Engineer: How can a nanobody grip a helical surface where greasy and aromatic side chains lie beside charged ones? The target is a DNA-directed DNA polymerase from Candidatus Thermokryptus mobilis, possibly just one domain of it.

Target: MILTMLTRYFTMLWKLYELKKVESDPKKLANSLQISQYHIKEYLYHLSKFKEAEIKNAFKYLIEADELIKTSPVDEKVVLSQMIYKIIAGGV

Starting nanobody: QVQLVESGGGSVQAGGSLRLSCAASGSSFSILGTGWYRQAPGKQRELVAAILGDGITHYADFVKGRFTISRDNAKNTVYLQMNSLKPEDTAVYYCKALFLIPGSPPSVPLYWGQGTQVTVSS

The two are predicted to dock like this:
């Protein structure tokens, strides 16, 4: 649940970061991401608070956590906690 | 919208103590985790400590038991108790938090505070 939501969110931010390189119109950005005009403003604001490395690292940590949960006999709660820690600690 | 406000910085003699606060305000959110960072002049920003929504804590090695991170859930406030302060702890201290804002779609913003200066004289 939380992992899926975080993955979806940071994937969207990463796509938006890449799309912004070639498209500046918020309407076109929203359409490309299949989200509302209201939500694109929010996402653009949040994107402005991240460095590229922070977005990439967050996405990397989410993929790693998902892989561990699916392929290992690990405590899901511990994996998710470590993932959140890495996201908070990363991008400095 | 959500906001983070640091307070509690100041000047202190070496060996002294300070308690920093990071208050989260706004509507309809939960906090997945909060971290304290510091940045000394001419240095990169570095993690000091983090506390997760489940209460698990992490500390940088240089802390060596001198700092304690804690949370008051009723006030949405995270504290950094800094004891046995050294001149090398002089820096601007920042909090950073990962929020969960429910919605369709949900938002998971990562916000920084504005920072609070800590100065430790010898």
């Amino acid at each position: 649940m939380i992992l899926t939501m975080l993955t979806r969110y940071f994937t969207m931010l990463w796509k938006l970061y890449e799309l912004k390189k070639v498209e500046s119109d918020p309407k076109k950005l929203a359409n490309s991401l299949q989200i509302s005009q209201y939500h694109i403003k929010e996402y653009l604001y949040h994107l402005s608070k991240f460095k590229e490395a922070e977005i990439k690292n967050a996405f990397k940590y989410l993929i790693e956590a998902d892989e561990l949960i699916k392929t290992s006999p690990v405590d899901e709660k511990v994996v998710l906690s470590q993932m959140i820690y890495k996201i908070i600690a990363g991008g400095v | 919208q959500v906001q983070l406000v640091e307070s509690g910085g100041g000047s202190v003699q070496a060996g002294g103590s300070l308690r920093l606060s990071c208050a989260a305000s706004g509507s309809s959110f939960s906090i997945l985790g909060t971290g304290w960072y510091r940045q000394a002049p001419g240095k990169q920003r570095e993690l000091v400590a983090a506390i997760l929504g489940d209460g698990i804590t992490h500390y940088a090695d240089f802390v060596k038991g001198r700092f304690t991170i804690s949370r008051d859930n009723a006030k949405n406030t995270v504290y950094l108790q800094m004891n046995s302060l050294k001149p090398e702890d002089t820096a601007v201290y920042y909090c950073k938090a990962l929020f969960l804002i429910p919605g369709s779609p949900p938002s998971v913003p990562l916000y920084w505070g504005q920072g609070t200066q800590v100065t430790v004289s010898s």

Analyst: It has to cover the nonpolar patches while leaving polar groups a partner or access to water. Every structure and binding verdict here is computed, and none is measured. Numbering runs sequentially along each chain, with no antibody scheme.

Engineer: Does G33W, in the binder's CDR1, improve recognition of the target?

Analyst: No, predicted recognition is far worse. Gly33 only grazes the target's Ile84 and Ile88, and with tryptophan no reliable pose emerges. There is probably too little room for the ring, so glycine stays.

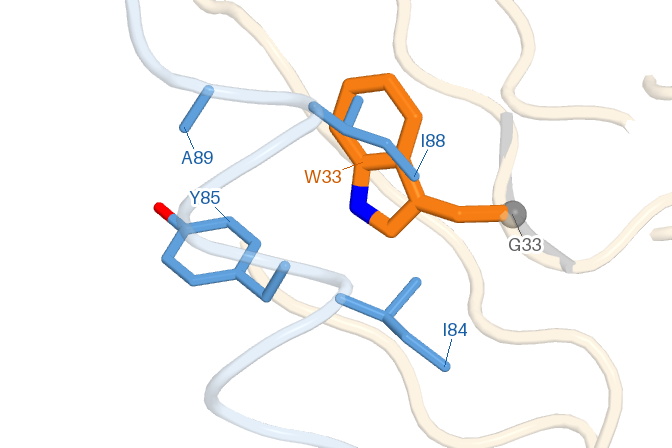
G33W laid onto the earlier pose near target Ile84, Tyr85, Ile88 and Ala89, with the old side chain gray, the new one orange and target residues blue. In every panel, a dashed line is a polar contact in that particular model; the text goes by what most predictions agree on, which may be fewer bonds.

Engineer: Does P109F, in CDR3, bind more tightly or more loosely than the best design so far?

Analyst: More tightly, by prediction. Pro109 lies against the target's His46, whereas Phe109 meets Tyr9 and Tyr43, plausibly burying more surface among their rings. The pose shifts too: CDR3 picks up the target's Arg8, while binder Leu32 and Leu98 leave Ile84 and Ile87. P109F is carried forward.

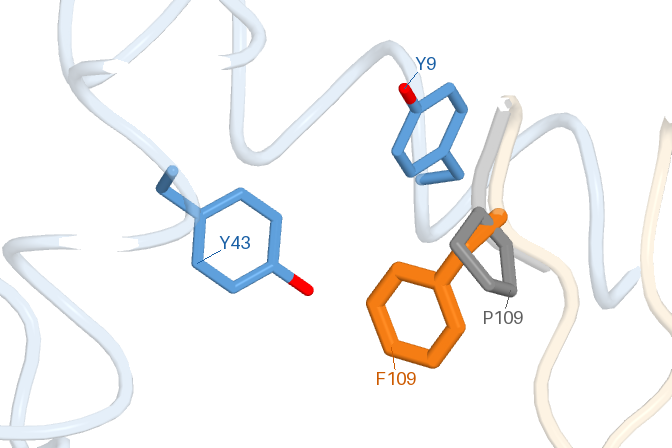
P109F by target Tyr9 and Tyr43, with the old binder laid onto the new pose.

Engineer: What is the verdict on G33Y with L52F, in CDR1 and CDR2?

Analyst: Far looser in the prediction. Gly33 brushes the target's Ile88 and Leu52 rests on Ser81 and Tyr85, but the variant has no dependable pose. Another ring at 33 is suspect, though the mutations cannot be separated.

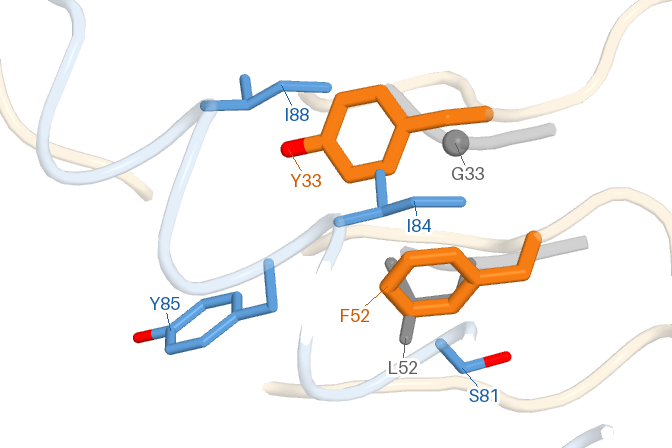
L52F and G33Y with target Ser81, Ile84, Tyr85 and Ile88.

Engineer: If we swap in G33L and the CDR3 mutation L110N, does the hold change?

Analyst: Yes, the modelled hold is far weaker, with no convincing placement. Leu110 normally nestles against the target's Tyr9 and Phe50, its backbone hydrogen-bonded to His46. Polar asparagine may suit those rings poorly, but added bulk at 33 could be enough.

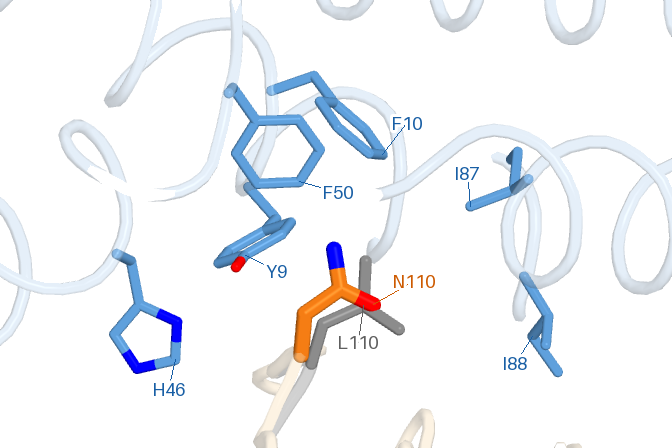
L110N laid onto the earlier pose, with target Tyr9, Phe10, His46, Phe50, Ile87 and Ile88.

Engineer: Does D54E, in CDR2, improve recognition?

Analyst: No, predicted recognition is about unchanged. Binder Asp54 hydrogen-bonds to the target's Ser81, while the longer glutamate finds no lasting partner. That bond seems to be worth little, perhaps because water can replace it. Aspartate stays.

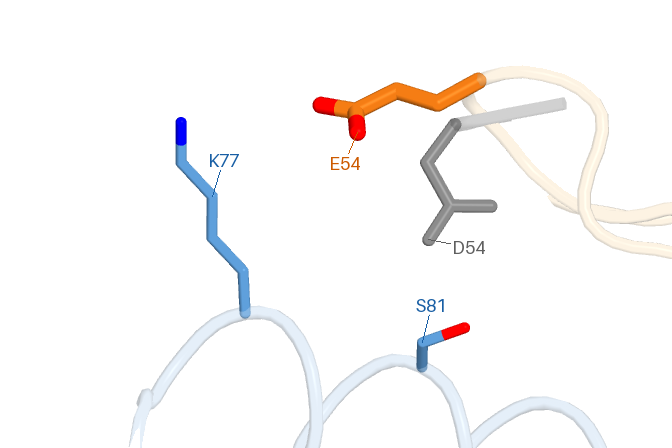
D54E with target Lys77 and Ser81.

Engineer: Is T34S in CDR1, with P106V in CDR3, tighter or looser than the best design so far?

Analyst: It is predicted to be looser. Either residue at 34 skims the target's Ile88, and valine keeps proline's packing on Met5 and backbone bond to Arg8. The contacts don't explain the drop, and neither mutation is kept.

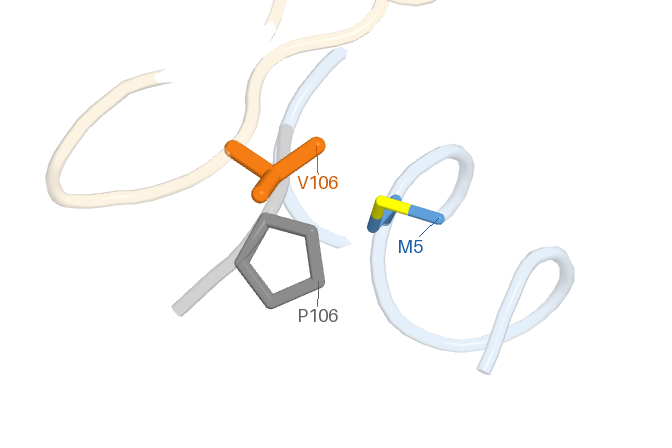
P106V beside target Met5.

Engineer: Is Y111N, in CDR3, tighter, looser or the same?

Analyst: About the same, as computed. Tyr111 hydrogen-bonds to the target's Glu42 and leans on His46, while asparagine merely grazes Tyr45. Binder Leu110 also loses its bond to His46, though Leu98 gains Ile84. The ring appears dispensable, but the variant is not adopted.

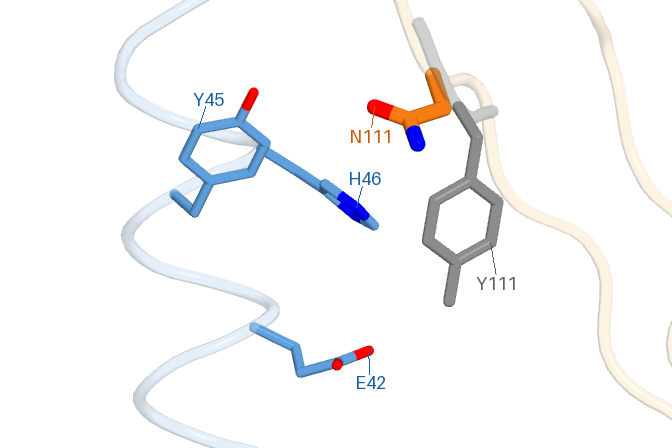
Y111N with target Glu42, Tyr45 and His46.

Engineer: Does G33L alone change how the binder holds on?

Analyst: Yes, it is expected to hold far less well. Glycine's light touch on the target's Ile88 gives way to no trustworthy pose, so this mutation suffices to explain the earlier result with L110N. Position 33 may lack space or need glycine's backbone freedom.

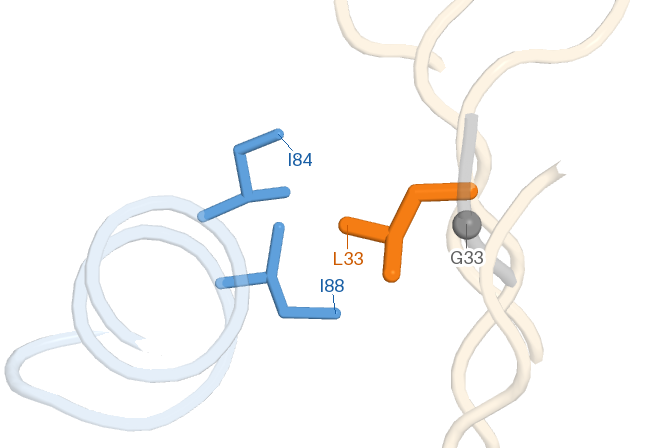
G33L with target Ile84 and Ile88.

Engineer: Do K96Y and V108F together, both in CDR3, improve recognition?

Analyst: No, predicted recognition worsens greatly. Lys96 hydrogen-bonds to the backbone of the target's Ile88, and Val108 sits on Met5 and Leu6. With both rings, no credible complex forms. Crowding or the lost positive charge could be responsible, and neither mutation can be singled out.

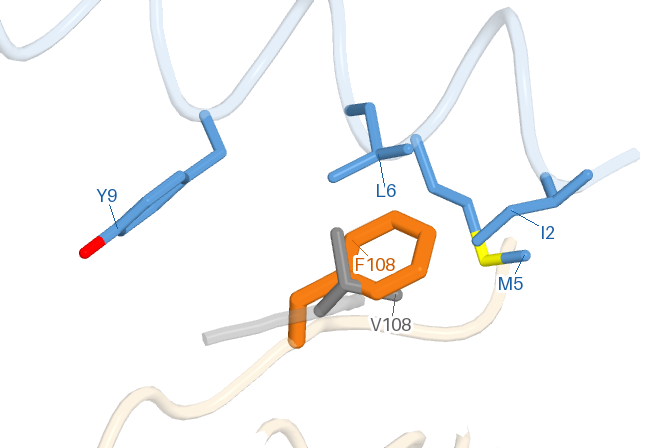
V108F laid onto the earlier pose, with target Ile2, Met5, Leu6 and Tyr9.

Engineer: Does Y111L bind more tightly or more loosely?

Analyst: Neither; it is predicted to bind about as well. Leucine gives up tyrosine's contacts with the target's Glu42 and His46 and hardly reaches Tyr45. Polar and greasy replacements fare alike, suggesting that this side chain contributes little. The best design so far stands.

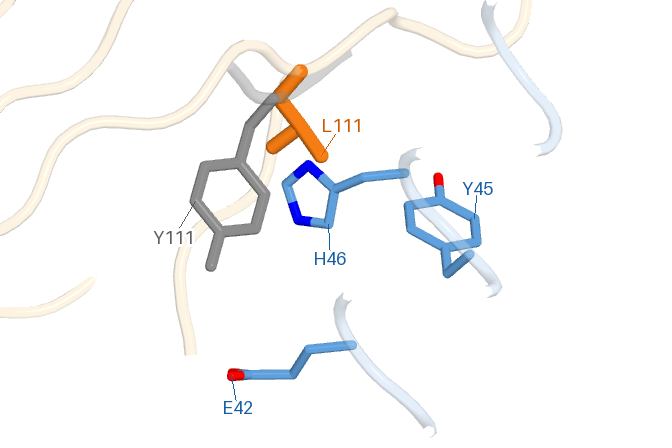
Y111L with target Glu42, Tyr45 and His46.

Engineer: What is the verdict on L52S?

Analyst: Looser, according to the prediction. Leu52 covers the target's Ser81 and Tyr85, while serine scarcely meets Ser81. Losing nonpolar cover on the tyrosine probably outweighs new packing by binder Tyr37 and Leu98. Leucine stays.

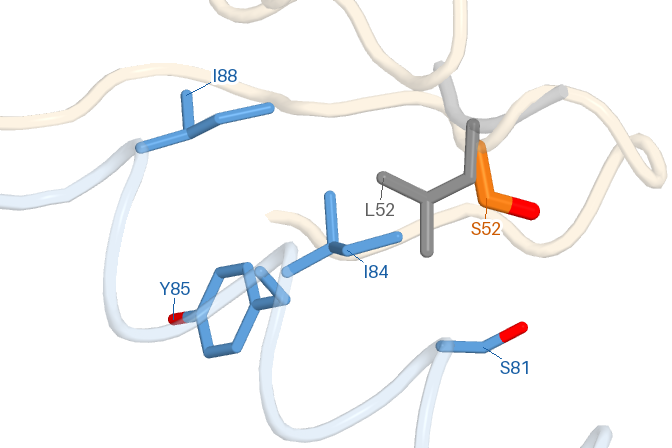
L52S with target Ser81, Ile84, Tyr85 and Ile88.

Engineer: If we swap in P105S and L110I, both in CDR3, does the hold differ?

Analyst: Not really; the modelled hold is much as before. Ser105 trades proline's packing on the target's Arg8 for a backbone bond to Tyr43. Ile110 keeps leucine's contacts and adds a backbone bond to Tyr9, while binder Pro106 moves from Met5 and Arg8 to Tyr9 and Tyr43. These exchanges may cancel, and the pair is set aside.

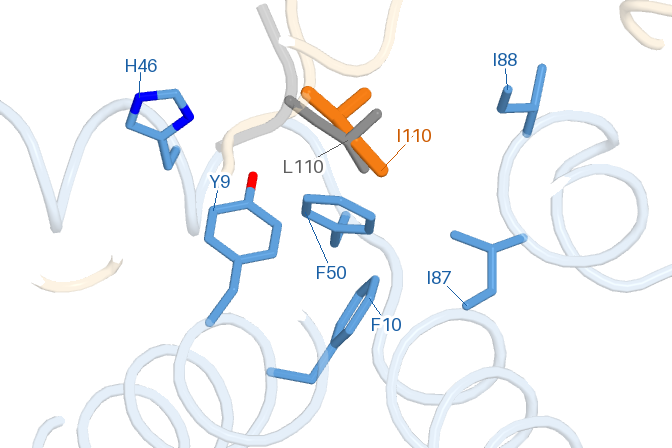
L110I with target Tyr9, Phe10, His46, Phe50, Ile87 and Ile88.

Engineer: Does D54V improve recognition?

Analyst: No, predicted recognition is essentially unaffected. Valine only brushes the target's Ser81 and cannot make aspartate's hydrogen bond. As with glutamate, little seems to depend on that bond or, here, on the charge. Asp54 remains.

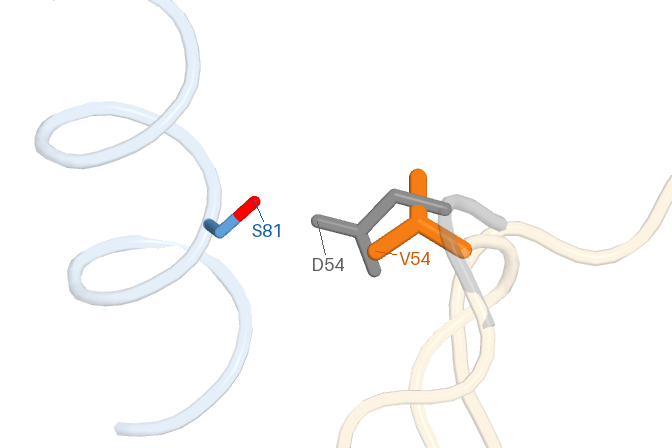
D54V beside target Ser81.

Engineer: Is V108I with Y111Q tighter or looser than the best design so far?

Analyst: Tighter in the prediction. Ile108 rests on the target's Met5 and Leu6 as valine does, and Gln111 gives up the Glu42 bond, only skimming Tyr45 and His46. Binder Leu98 gains Ile84, while CDR3 contacts with Arg8 and Tyr43 disappear. Isoleucine's extra carbon may fill the greasy patch better, but no variant isolates it. Both mutations are carried forward.

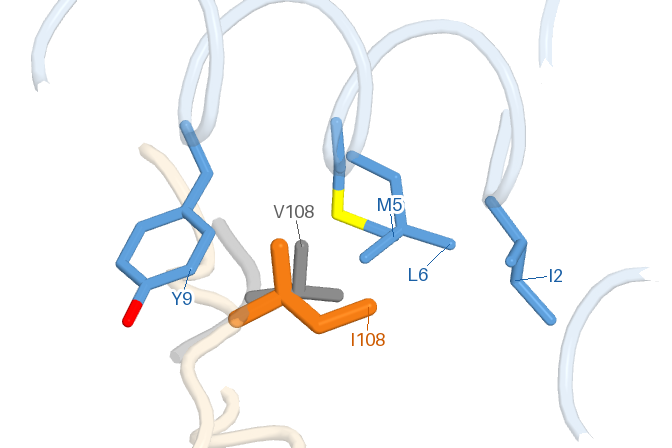
V108I with target Ile2, Met5, Leu6 and Tyr9.

Engineer: Is L98M, in CDR3, tighter, looser or the same?

Analyst: About the same, by prediction. Leu98 contacts the target's Leu6, Ile84 and Ile88, and methionine also reaches Ile87. Either seems to satisfy this nonpolar cluster, with methionine's flexibility perhaps offsetting its reach. Leucine stays.

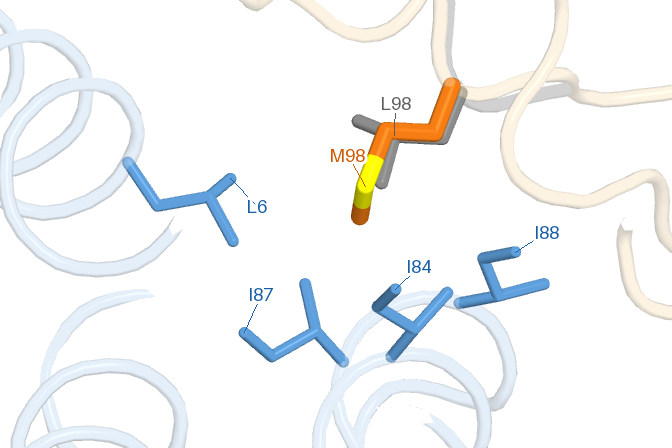
L98M with target Leu6, Ile84, Ile87 and Ile88.

Engineer: Does swapping in H58W, in CDR2, alter the hold?

Analyst: Yes, the computed hold weakens. His58 lies against the target's Tyr85, and tryptophan keeps that packing and adds a hydrogen bond to it. The contacts don't account for the loss, though the larger ring may fit awkwardly. Histidine stays.

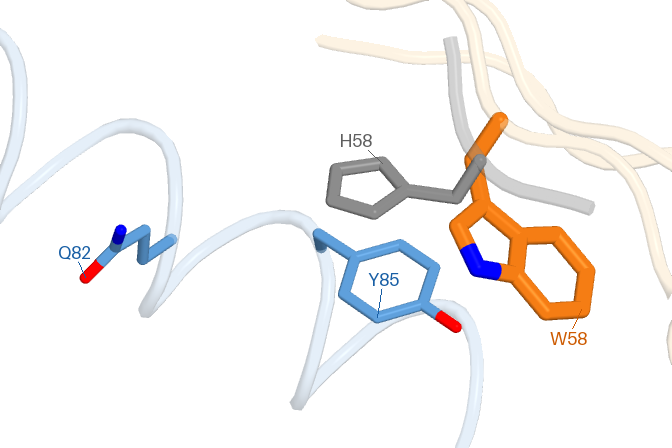
H58W with target Gln82 and Tyr85.

Engineer: Does K96R improve recognition?

Analyst: Yes, predicted recognition improves. Lys96 packs against the target's Ile88 and bonds to its backbone. Arginine instead bonds to the Lys49 backbone, lies on Phe50 and forms a salt bridge with Glu54, a partner lysine has in the starting pose. Its broad, flat charged group probably serves these neighbours together, outweighing the packing that binder Tyr37 and Leu98 lose on Ala89 and Ile88. K96R is carried forward.

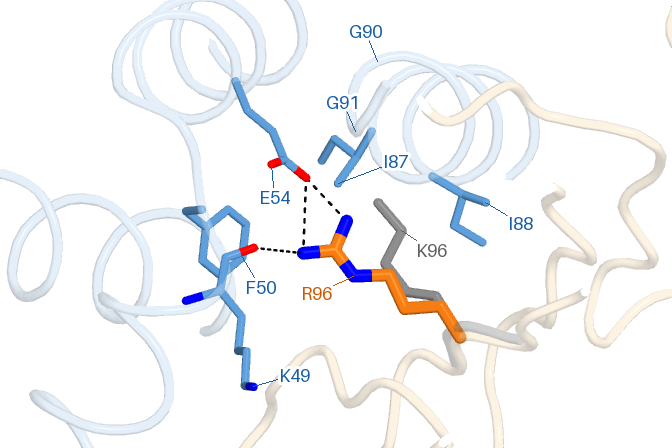
K96R with target Lys49, Phe50, Glu54, Ile87, Ile88, Gly90 and Gly91.

Engineer: Does I56R, in CDR2, bind more tightly or more loosely?

Analyst: Neither; predicted binding is about equal. Ile56 just brushes the target's Ser81, and arginine does likewise with Val78 and Ser81. With no salt bridge, its charge probably stays in water. Isoleucine remains.

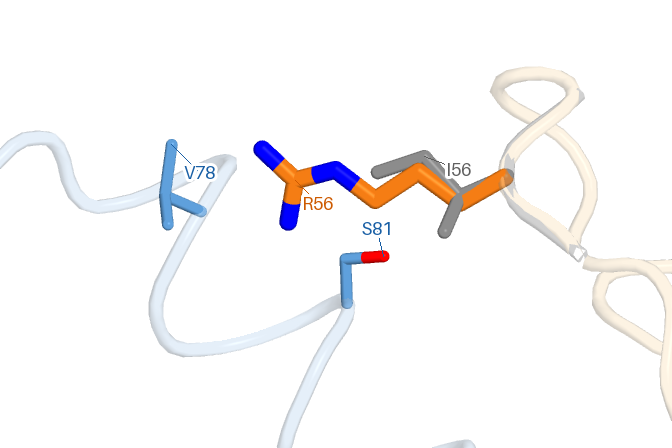
I56R with target Val78 and Ser81.

Engineer: What is the verdict on I56R combined with S107G, in CDR3?

Analyst: About the same in the model. Arg56 now packs against the target's Val78, and Gly107 grazes Met5 where serine has no stable contact. Binder Pro105 gains His39, and Pro106 trades Met5 for Tyr9 and Tyr43. The loop seems to rearrange without net benefit, so neither mutation is kept.

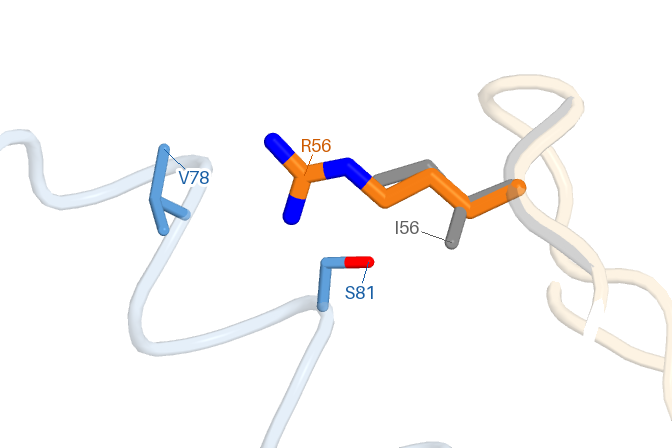
I56R, from the variant that includes S107G, with target Val78 and Ser81.

Engineer: Which design is best overall?

Analyst: The one carrying K96R, V108I, P109F and Y111Q. It is predicted to bind far better than the start, with a confidently modelled interface.

Final nanobody: QVQLVESGGGSVQAGGSLRLSCAASGSSFSILGTGWYRQAPGKQRELVAAILGDGITHYADFVKGRFTISRDNAKNTVYLQMNSLKPEDTAVYYCRALFLIPGSPPSIFLQWGQGTQVTVSS

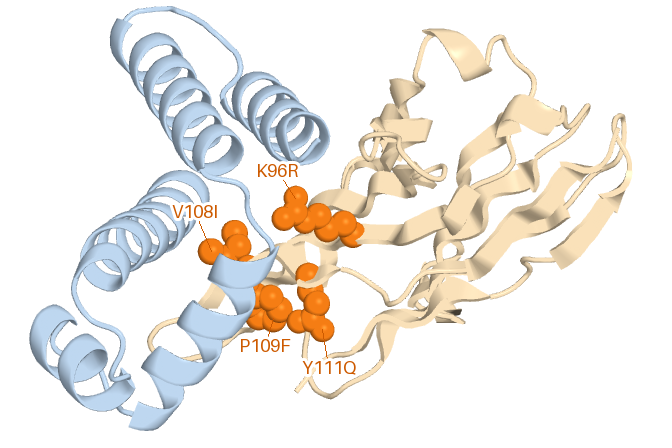
The whole final complex, with the target pale blue, the binder pale orange and side chains that differ from the start as orange spheres.

Engineer: What does this target want from a binder?

Analyst: The predictions favor nonpolar cover over its helices, much of it from CDR3. They favor an aromatic ring at binder position 109, which ends up against the target's Tyr9 and His46, and medium aliphatic side chains at 98 and 108, over Met5, Leu6 and Ile84. Leu110 covers Phe50 and bonds through its backbone to Tyr9 and His46. Beside this patch, arginine is preferred at 96, where it meets the target's Glu54.

The target's Tyr85 is covered by binder Leu47, Ala50, Leu52 and His58, while framework Tyr37 holds Ile88 and Val92. Binder positions 54, 56 and 111 tolerate the replacements tried, and an extra hydrogen bond is no guarantee of improvement.

Above all, the predictions favor keeping glycine at 33, where every bulky replacement loses the pose. They also argue against serine at 52, tryptophan at 58, and the pairs K96Y with V108F and T34S with P106V.